User: Which surface of the acyl-coenzyme A thioesterase THEM4 from Bryobacterales does this 68-residue minibinder cover?

Target: MSASVGVELAGKQLHARPHSRCFVCGQDNPAGLKIAFRRMEGDGVAAAWTPETPWEGFRGIVHGGLVSTVLDEAMSKAVAASGNEALTAELRVRFRLPVRSKETFAIRGWIVRRNKRLIETEAVLTDLRGIEHSHAWGRFLSLLKAK

Starting binder: QRSLLEEIAKMSDPRVERQWIEFYKDLLEEALRHAKKNGDKEGEREVRRLIKQLRKFAAQFEKSVNAQ

A model of the two together, with the target as the first chain:
Amino acid sequence: MSASVGVELAGKQLHARPHSRCFVCGQDNPAGLKIAFRRMEGDGVAAAWTPETPWEGFRGIVHGGLVSTVLDEAMSKAVAASGNEALTAELRVRFRLPVRSKETFAIRGWIVRRNKRLIETEAVLTDLRGIEHSHAWGRFLSLLKAK
Amino acid sequence: QRSLLEEIAKMSDPRVERQWIEFYKDLLEEALRHAKKNGDKEGEREVRRLIKQLRKFAAQFEKSVNAQ
């Protein structure tokens, strides 16, 4: 399922996220991170990511806000993979270890539960040994109504 | 702390387990490419060690699946 699905509001077509120019995953965004998420069986997504130096807050360390952006996108992709287009309503991130530029990390996102239009998610960023550097919890509101 | 291989080993569905083995392979290949690009010799050795562990794990996994 594409991450970009339209919903009409006040006569205008809305999309939760631009597909080809998304800052995180869009391949046509020249300023984008170009992270390629894959769908995983069991209602989730995963990606490999090696952050580059322009995304640093402190020298050698990726800005926490950018880590939060990437985790939000992973959760959004998991929601999209379930057939829903949604917007982030709430995001909580715990930073345990720094995310260093030029190091390779695994990103995972998945749905924990659904209740009507509310979709609860989690995401993690881990190093090659499986050590968790950051954890996110999200609440998403689906924009698309079933017929 | 558990390695990614230890996490994969705990999965109960062989289809899900195989999917994560393939993901871990791609993750390690990306890490190897970047370690080489950056001249990170110690990082390259560690990634190659993890690749060897993954190959051994994947071979054992396929044997156990085929034995059923």

Model: It covers several strands and their adjoining loops, mainly with its second helix. The target offers small side chains at Ala46, Ala48 and Ala106, larger hydrophobic ones at Met40 and Leu128, and several charged neighbours. All structures and binding outcomes here are computed, not measured.

User: Is L27K favourable or unfavourable for binding?

Model: Strongly unfavourable, by prediction. Binder Leu27, in helix 2, nestles against target Ala48, Ala106 and Leu128. The mutant cannot be placed reliably, so its contacts are unknown, but burying a charge in that nonpolar patch is probably costly. Leucine stays.

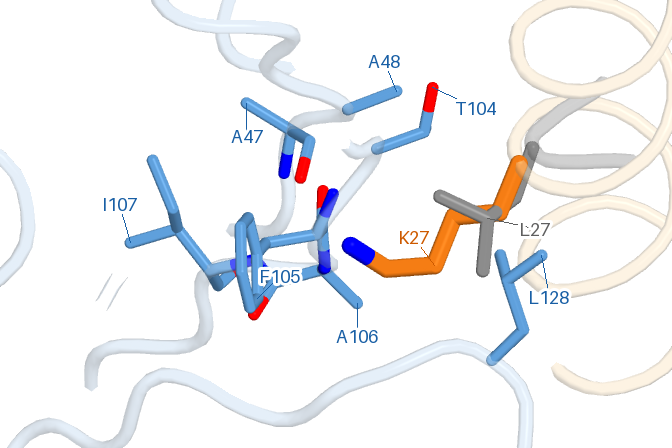
L27K is laid onto the earlier pose, with the old side chain gray, the new one orange and target residues, including Ala48, Ala106 and Leu128, blue. The close-ups each come from a single predicted structure, whose polar contacts are dashed; the description keeps to bonds found in a majority of the models.

User: Is binding lower or higher after V16R?

Model: Higher, in the prediction. Binder Val16, in helix 2, rests against target Glu41, whereas the longer, positive arginine forms a salt bridge with target Asp43, plausibly suiting this acidic spot. Binder Glu7 also pairs with target Arg108 and binder Leu50 meets target Leu128, while binder Leu4 leaves target Gly130. This becomes the best design so far.

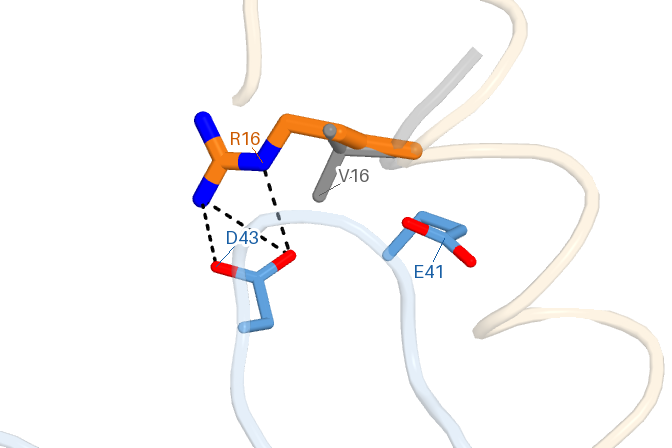
V16R is shown with target Glu41 and Asp43.

User: What is the expected outcome of E46Y?

Model: Probably unchanged binding. Binder Glu46, in helix 3, forms a salt bridge with target Arg129, and tyrosine lies against that arginine instead. Binder Tyr24 loses its hydrogen bond to the backbone of target Leu128, but binder Arg49 no longer sits near the like charge of Arg129. These effects may cancel, and Glu46 stays.

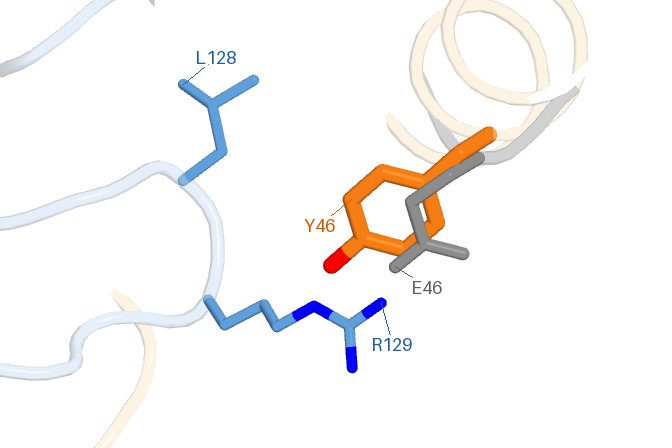
E46Y is shown with target Leu128 and Arg129.

User: Does R16Q do anything to binding?

Model: Yes, it is predicted to weaken it. Glutamine touches target Glu41 and hydrogen-bonds to its backbone, but the salt bridge to target Asp43 goes, as does that between binder Glu7 and target Arg108. A neutral polar group seems a poor substitute for the charge, so Arg16 is kept.

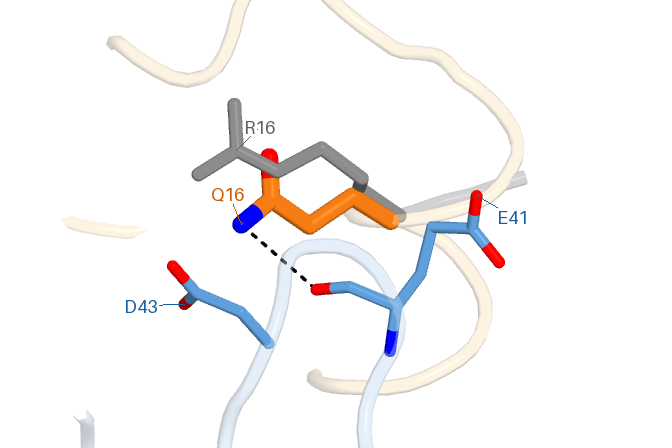
R16Q is shown with target Glu41 and Asp43.

User: Is E30A favourable or unfavourable?

Model: Neither; the prediction looks neutral. Binder Glu30, in helix 2, hydrogen-bonds to the side chain and backbone of target Thr50 and leans on target Thr104. Alanine only grazes Thr104. Those bonds may gain little over bonds to water. The substitution is not adopted.

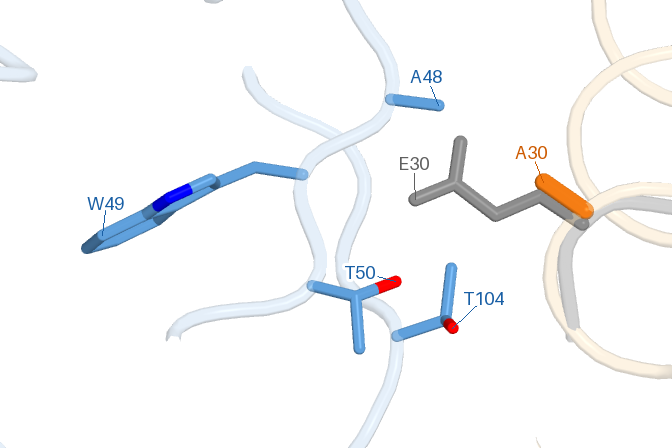
E30A is shown with target Thr50 and Thr104.

User: Is binding lower or higher after W20R?

Model: Much lower, as modelled. Binder Trp20, in helix 2, spreads over target Met40, Asp43, Ala46 and Arg108 and hydrogen-bonds to Asp43. Arginine keeps the Met40 contact and makes a salt bridge with Asp43 but loses the rest, and the contacts of binder Glu7, Tyr24 and Leu50 also go. A charge pair apparently cannot replace the broad aromatic ring, which stays.

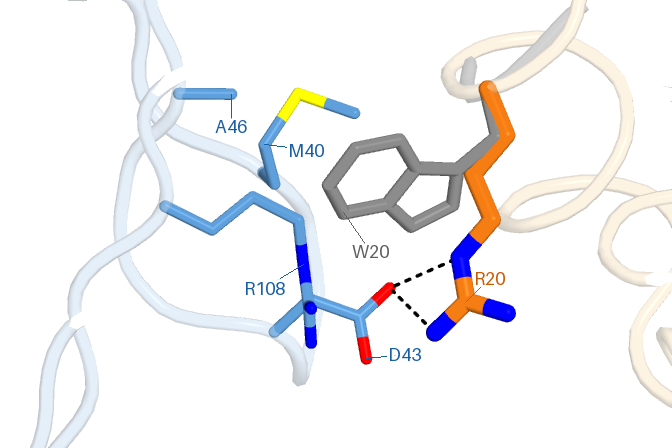
W20R is shown with target Met40, Asp43, Ala46 and Arg108.

User: What should I expect from E30Q?

Model: Little change in predicted binding. Glutamine preserves both hydrogen bonds to target Thr50 and the contact with target Thr104, and adds target Ala48. Binder Gln1 and Asn38 pick up target Glu132 and Lys102 respectively, without evident benefit. The charge seems dispensable, though Glu30 remains.

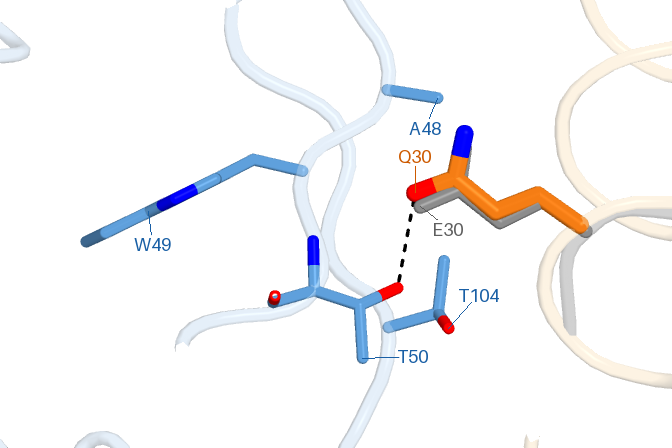
E30Q is shown with target Ala48, Thr50 and Thr104.

User: Does Q1D affect binding at all?

Model: Not really, it is predicted to be neutral. The binder's first residue trades contact with target Ile131 for target Arg129. A chain end is often mobile, which may make either contact worth little. Gln1 stays.

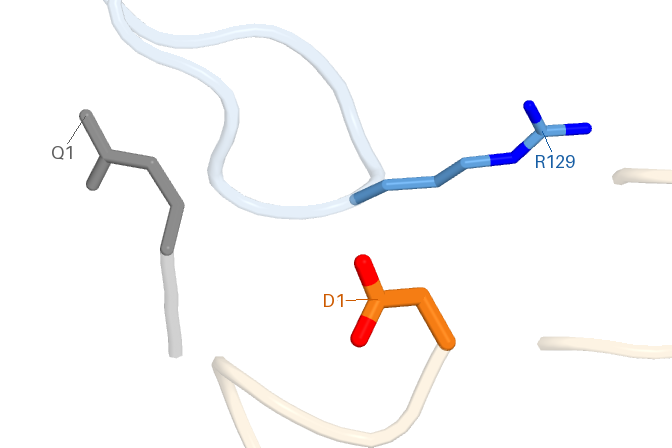
Q1D is shown near target Arg129, with the old binder laid onto the new pose.

User: Is R49T favourable or unfavourable?

Model: Neither, according to the prediction. Binder Arg49, in helix 3, lies near the similarly positive target Arg129, while threonine makes no lasting contact. Any repulsion is perhaps already softened by water, and the substitution is left out.

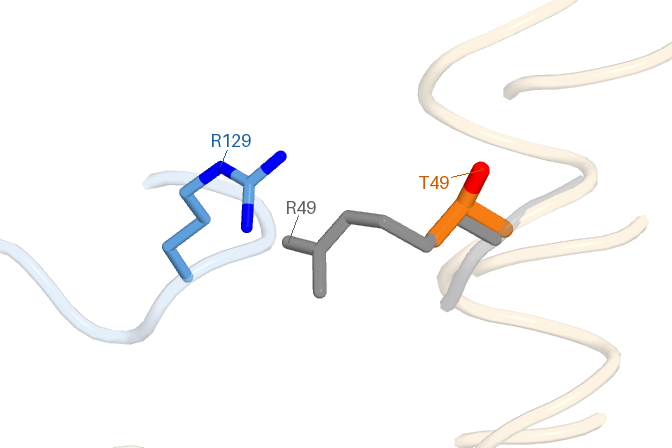
R49T is shown with target Arg129.

User: Is binding lower or higher with L4H?

Model: Higher, as computed. In the best design so far, Leu4 of helix 1 has no stable partner on the target. Histidine hydrogen-bonds to the backbone of target Asp127 and settles against target Leu128 and Gly130, so its polar ring probably anchors helix 1 to this loop. Binder Leu27 also gains target Thr104, although binder Glu7 loses its salt bridge. His4 is carried forward alongside Arg16.

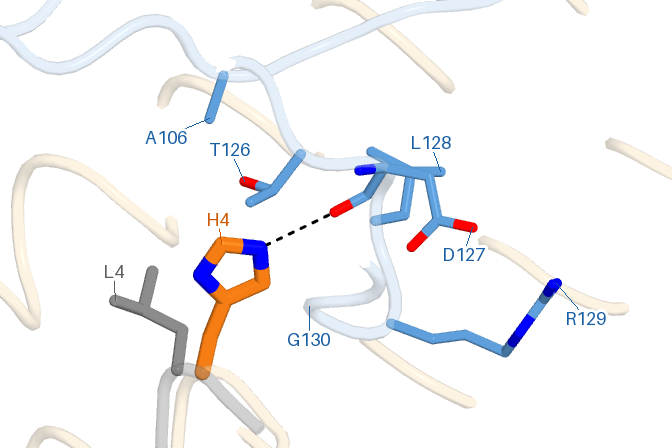
L4H is shown with target Asp127, Leu128 and Gly130.

User: What is the expected outcome of F23Y?

Model: Probably diminished binding. Binder Phe23, in helix 2, covers target Arg38, Ala46, Ala47 and Ala106. Tyrosine keeps these and adds a hydrogen bond to the Ala47 backbone, while binder Leu27 loses target Thr104. Stripping water from the hydroxyl and fitting it in may cost more than the bond repays. Phe23 stays.

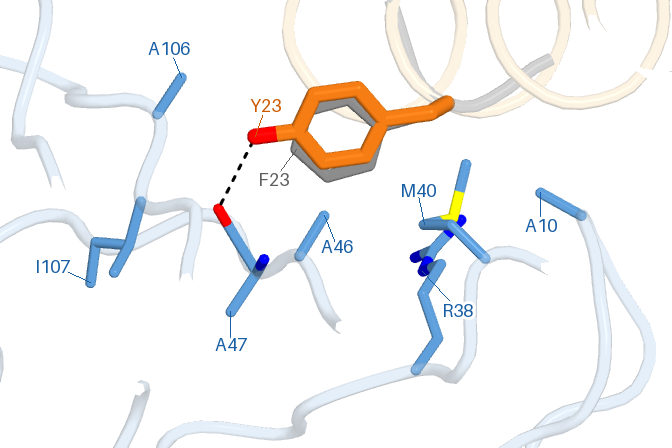
F23Y is shown with target Arg38, Ala46, Ala47 and Ala106.

User: Does L50V do anything to binding?

Model: Yes, it weakens predicted binding. Binder Leu50 reaches from helix 3 to target Leu128, and valine loses that contact, presumably because it is too short. The salt bridge from binder Glu7 returns without rescuing the mutant, so leucine is retained.

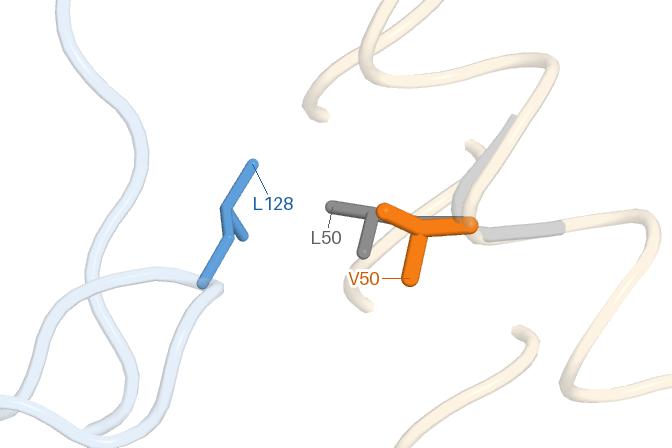
L50V is shown with target Leu128.

User: Is E30M favourable or unfavourable?

Model: Neither; it is modelled as neutral. Methionine gives up the hydrogen bonds to target Thr50, keeps target Ala48 and Thr104, and adds target Trp49. With alanine and glutamine also neutral, the position appears tolerant of both size and polarity. Glu30 remains.

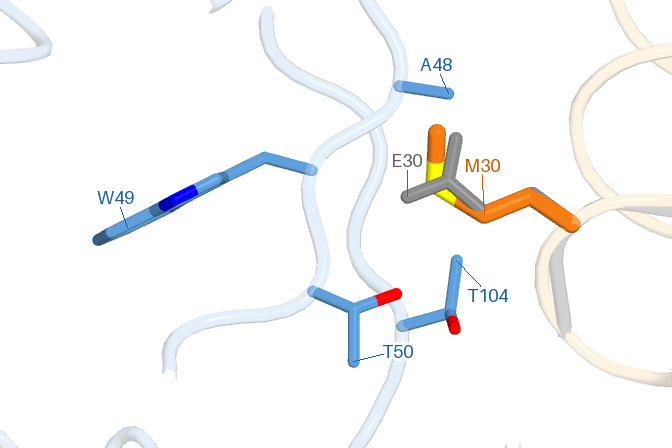
E30M is shown with target Ala48, Trp49, Thr50 and Thr104, with the old binder laid onto the new pose.

User: Is binding lower or higher after Q19E?

Model: Neither; the prediction is essentially the same. Binder Gln19, in helix 2, touches target Met40 and hydrogen-bonds to target Asp43 and the backbone of target Glu41. Glutamate keeps only the backbone bond and brings a like charge near Glu41. The contacts do not explain why this is tolerated. Gln19 stays.

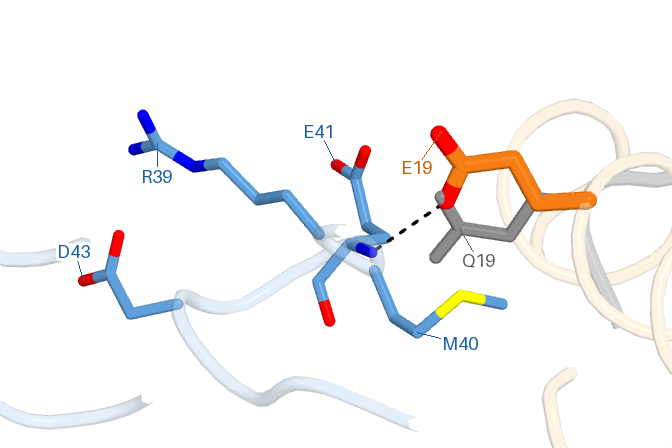
Q19E is shown with target Met40, Glu41 and Asp43.

User: What is expected of H4M?

Model: Probably unchanged binding. Methionine loses histidine's hold on target Asp127, Leu128 and Gly130, and merely brushes target Ala106 and Arg129. Binder Glu7 regains its salt bridge with target Arg108, which may compensate. His4 is kept, but its hydrogen bond does not look essential.

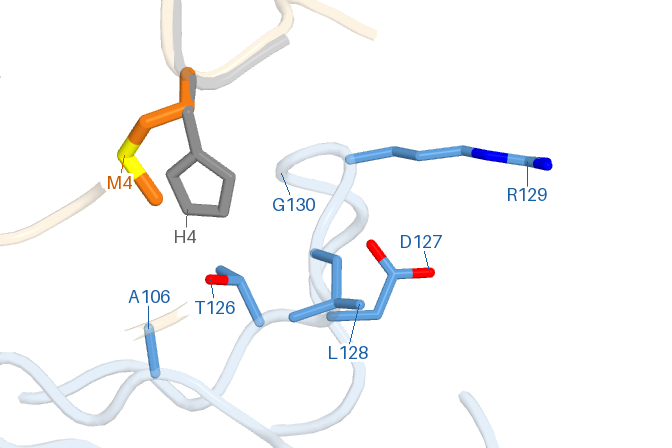
H4M is shown with target Ala106, Asp127, Leu128, Arg129 and Gly130.

User: Does H4K affect binding at all?

Model: Yes, it is expected to weaken it. Lysine still touches target Gly130 but loses target Asp127 and Leu128, and puts a positive charge near target Arg108. That repulsion could explain why it fares worse than methionine. Binder Tyr24 also loses its hydrogen bond, and new contacts from binder Gln1 and Gln19 do not make up the difference. His4 stays.

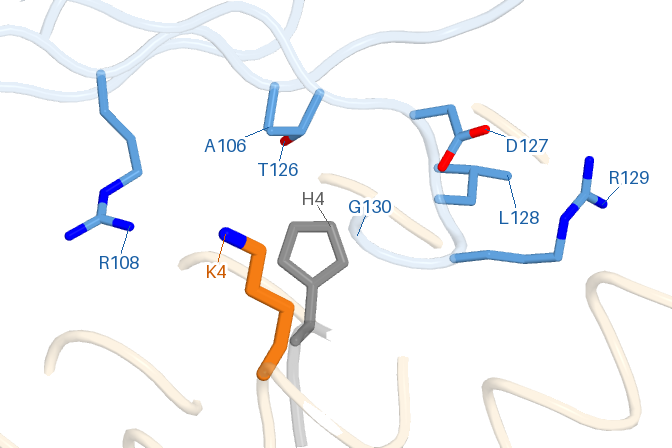
H4K is shown with target Arg108, Asp127, Leu128 and Gly130.

User: Is S3Q favourable or unfavourable?

Model: Unfavourable, by prediction. Ser3, in the binder's opening loop, only skims target Arg129, and glutamine makes equally faint contact with target Arg129, Gly130 and Ile131. Binder Glu7 regains its salt bridge and binder Tyr24 loses its hydrogen bond, but that loss also occurs in the neutral E46Y, so the cause is unclear. Ser3 stays.

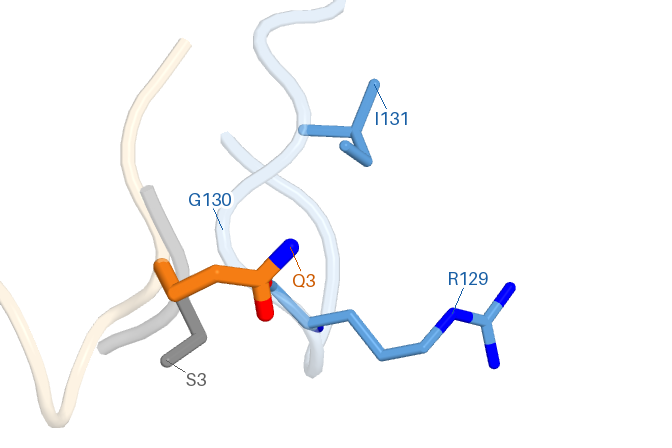
S3Q is shown with target Arg129, Gly130 and Ile131.

User: Which design is best overall?

Model: The one carrying V16R and L4H, which is predicted to bind far better than the start, with a confidently modelled interface.

Its sequence: QRSHLEEIAKMSDPRRERQWIEFYKDLLEEALRHAKKNGDKEGEREVRRLIKQLRKFAAQFEKSVNAQ

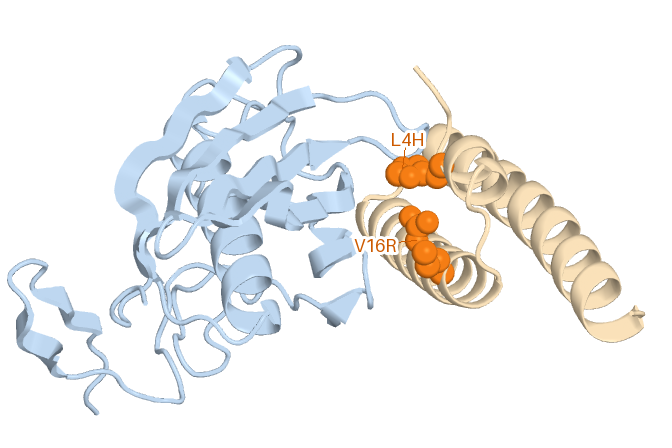
The whole complex is shown with the target pale blue, the binder pale orange and the side chains from L4H and V16R as orange spheres.

User: What does this target want from a binder?

Model: The predictions favour a hydrophobic face on binder helix 2: a broad aromatic at position 20 over target Met40 and Ala46, phenylalanine at 23 over the target's alanines, and leucine at 27 against target Ala48, Ala106 and Leu128. Around it, they favour a long positive side chain at binder position 16 for target Asp43, leucine's reach at 50 for target Leu128, and histidine at 4 beside the same loop, with methionine doing about as well. Binder positions 1, 19, 30, 46 and 49 tolerate the substitutions tried.

In the binder, the predictions argue against positive charge at 4, 20 or 27, a hydroxyl on the ring at 23, a shorter side chain at 50, and glutamine at 3 or 16. They also disfavour disturbing the hydrophobic face to gain a hydrogen bond or salt bridge.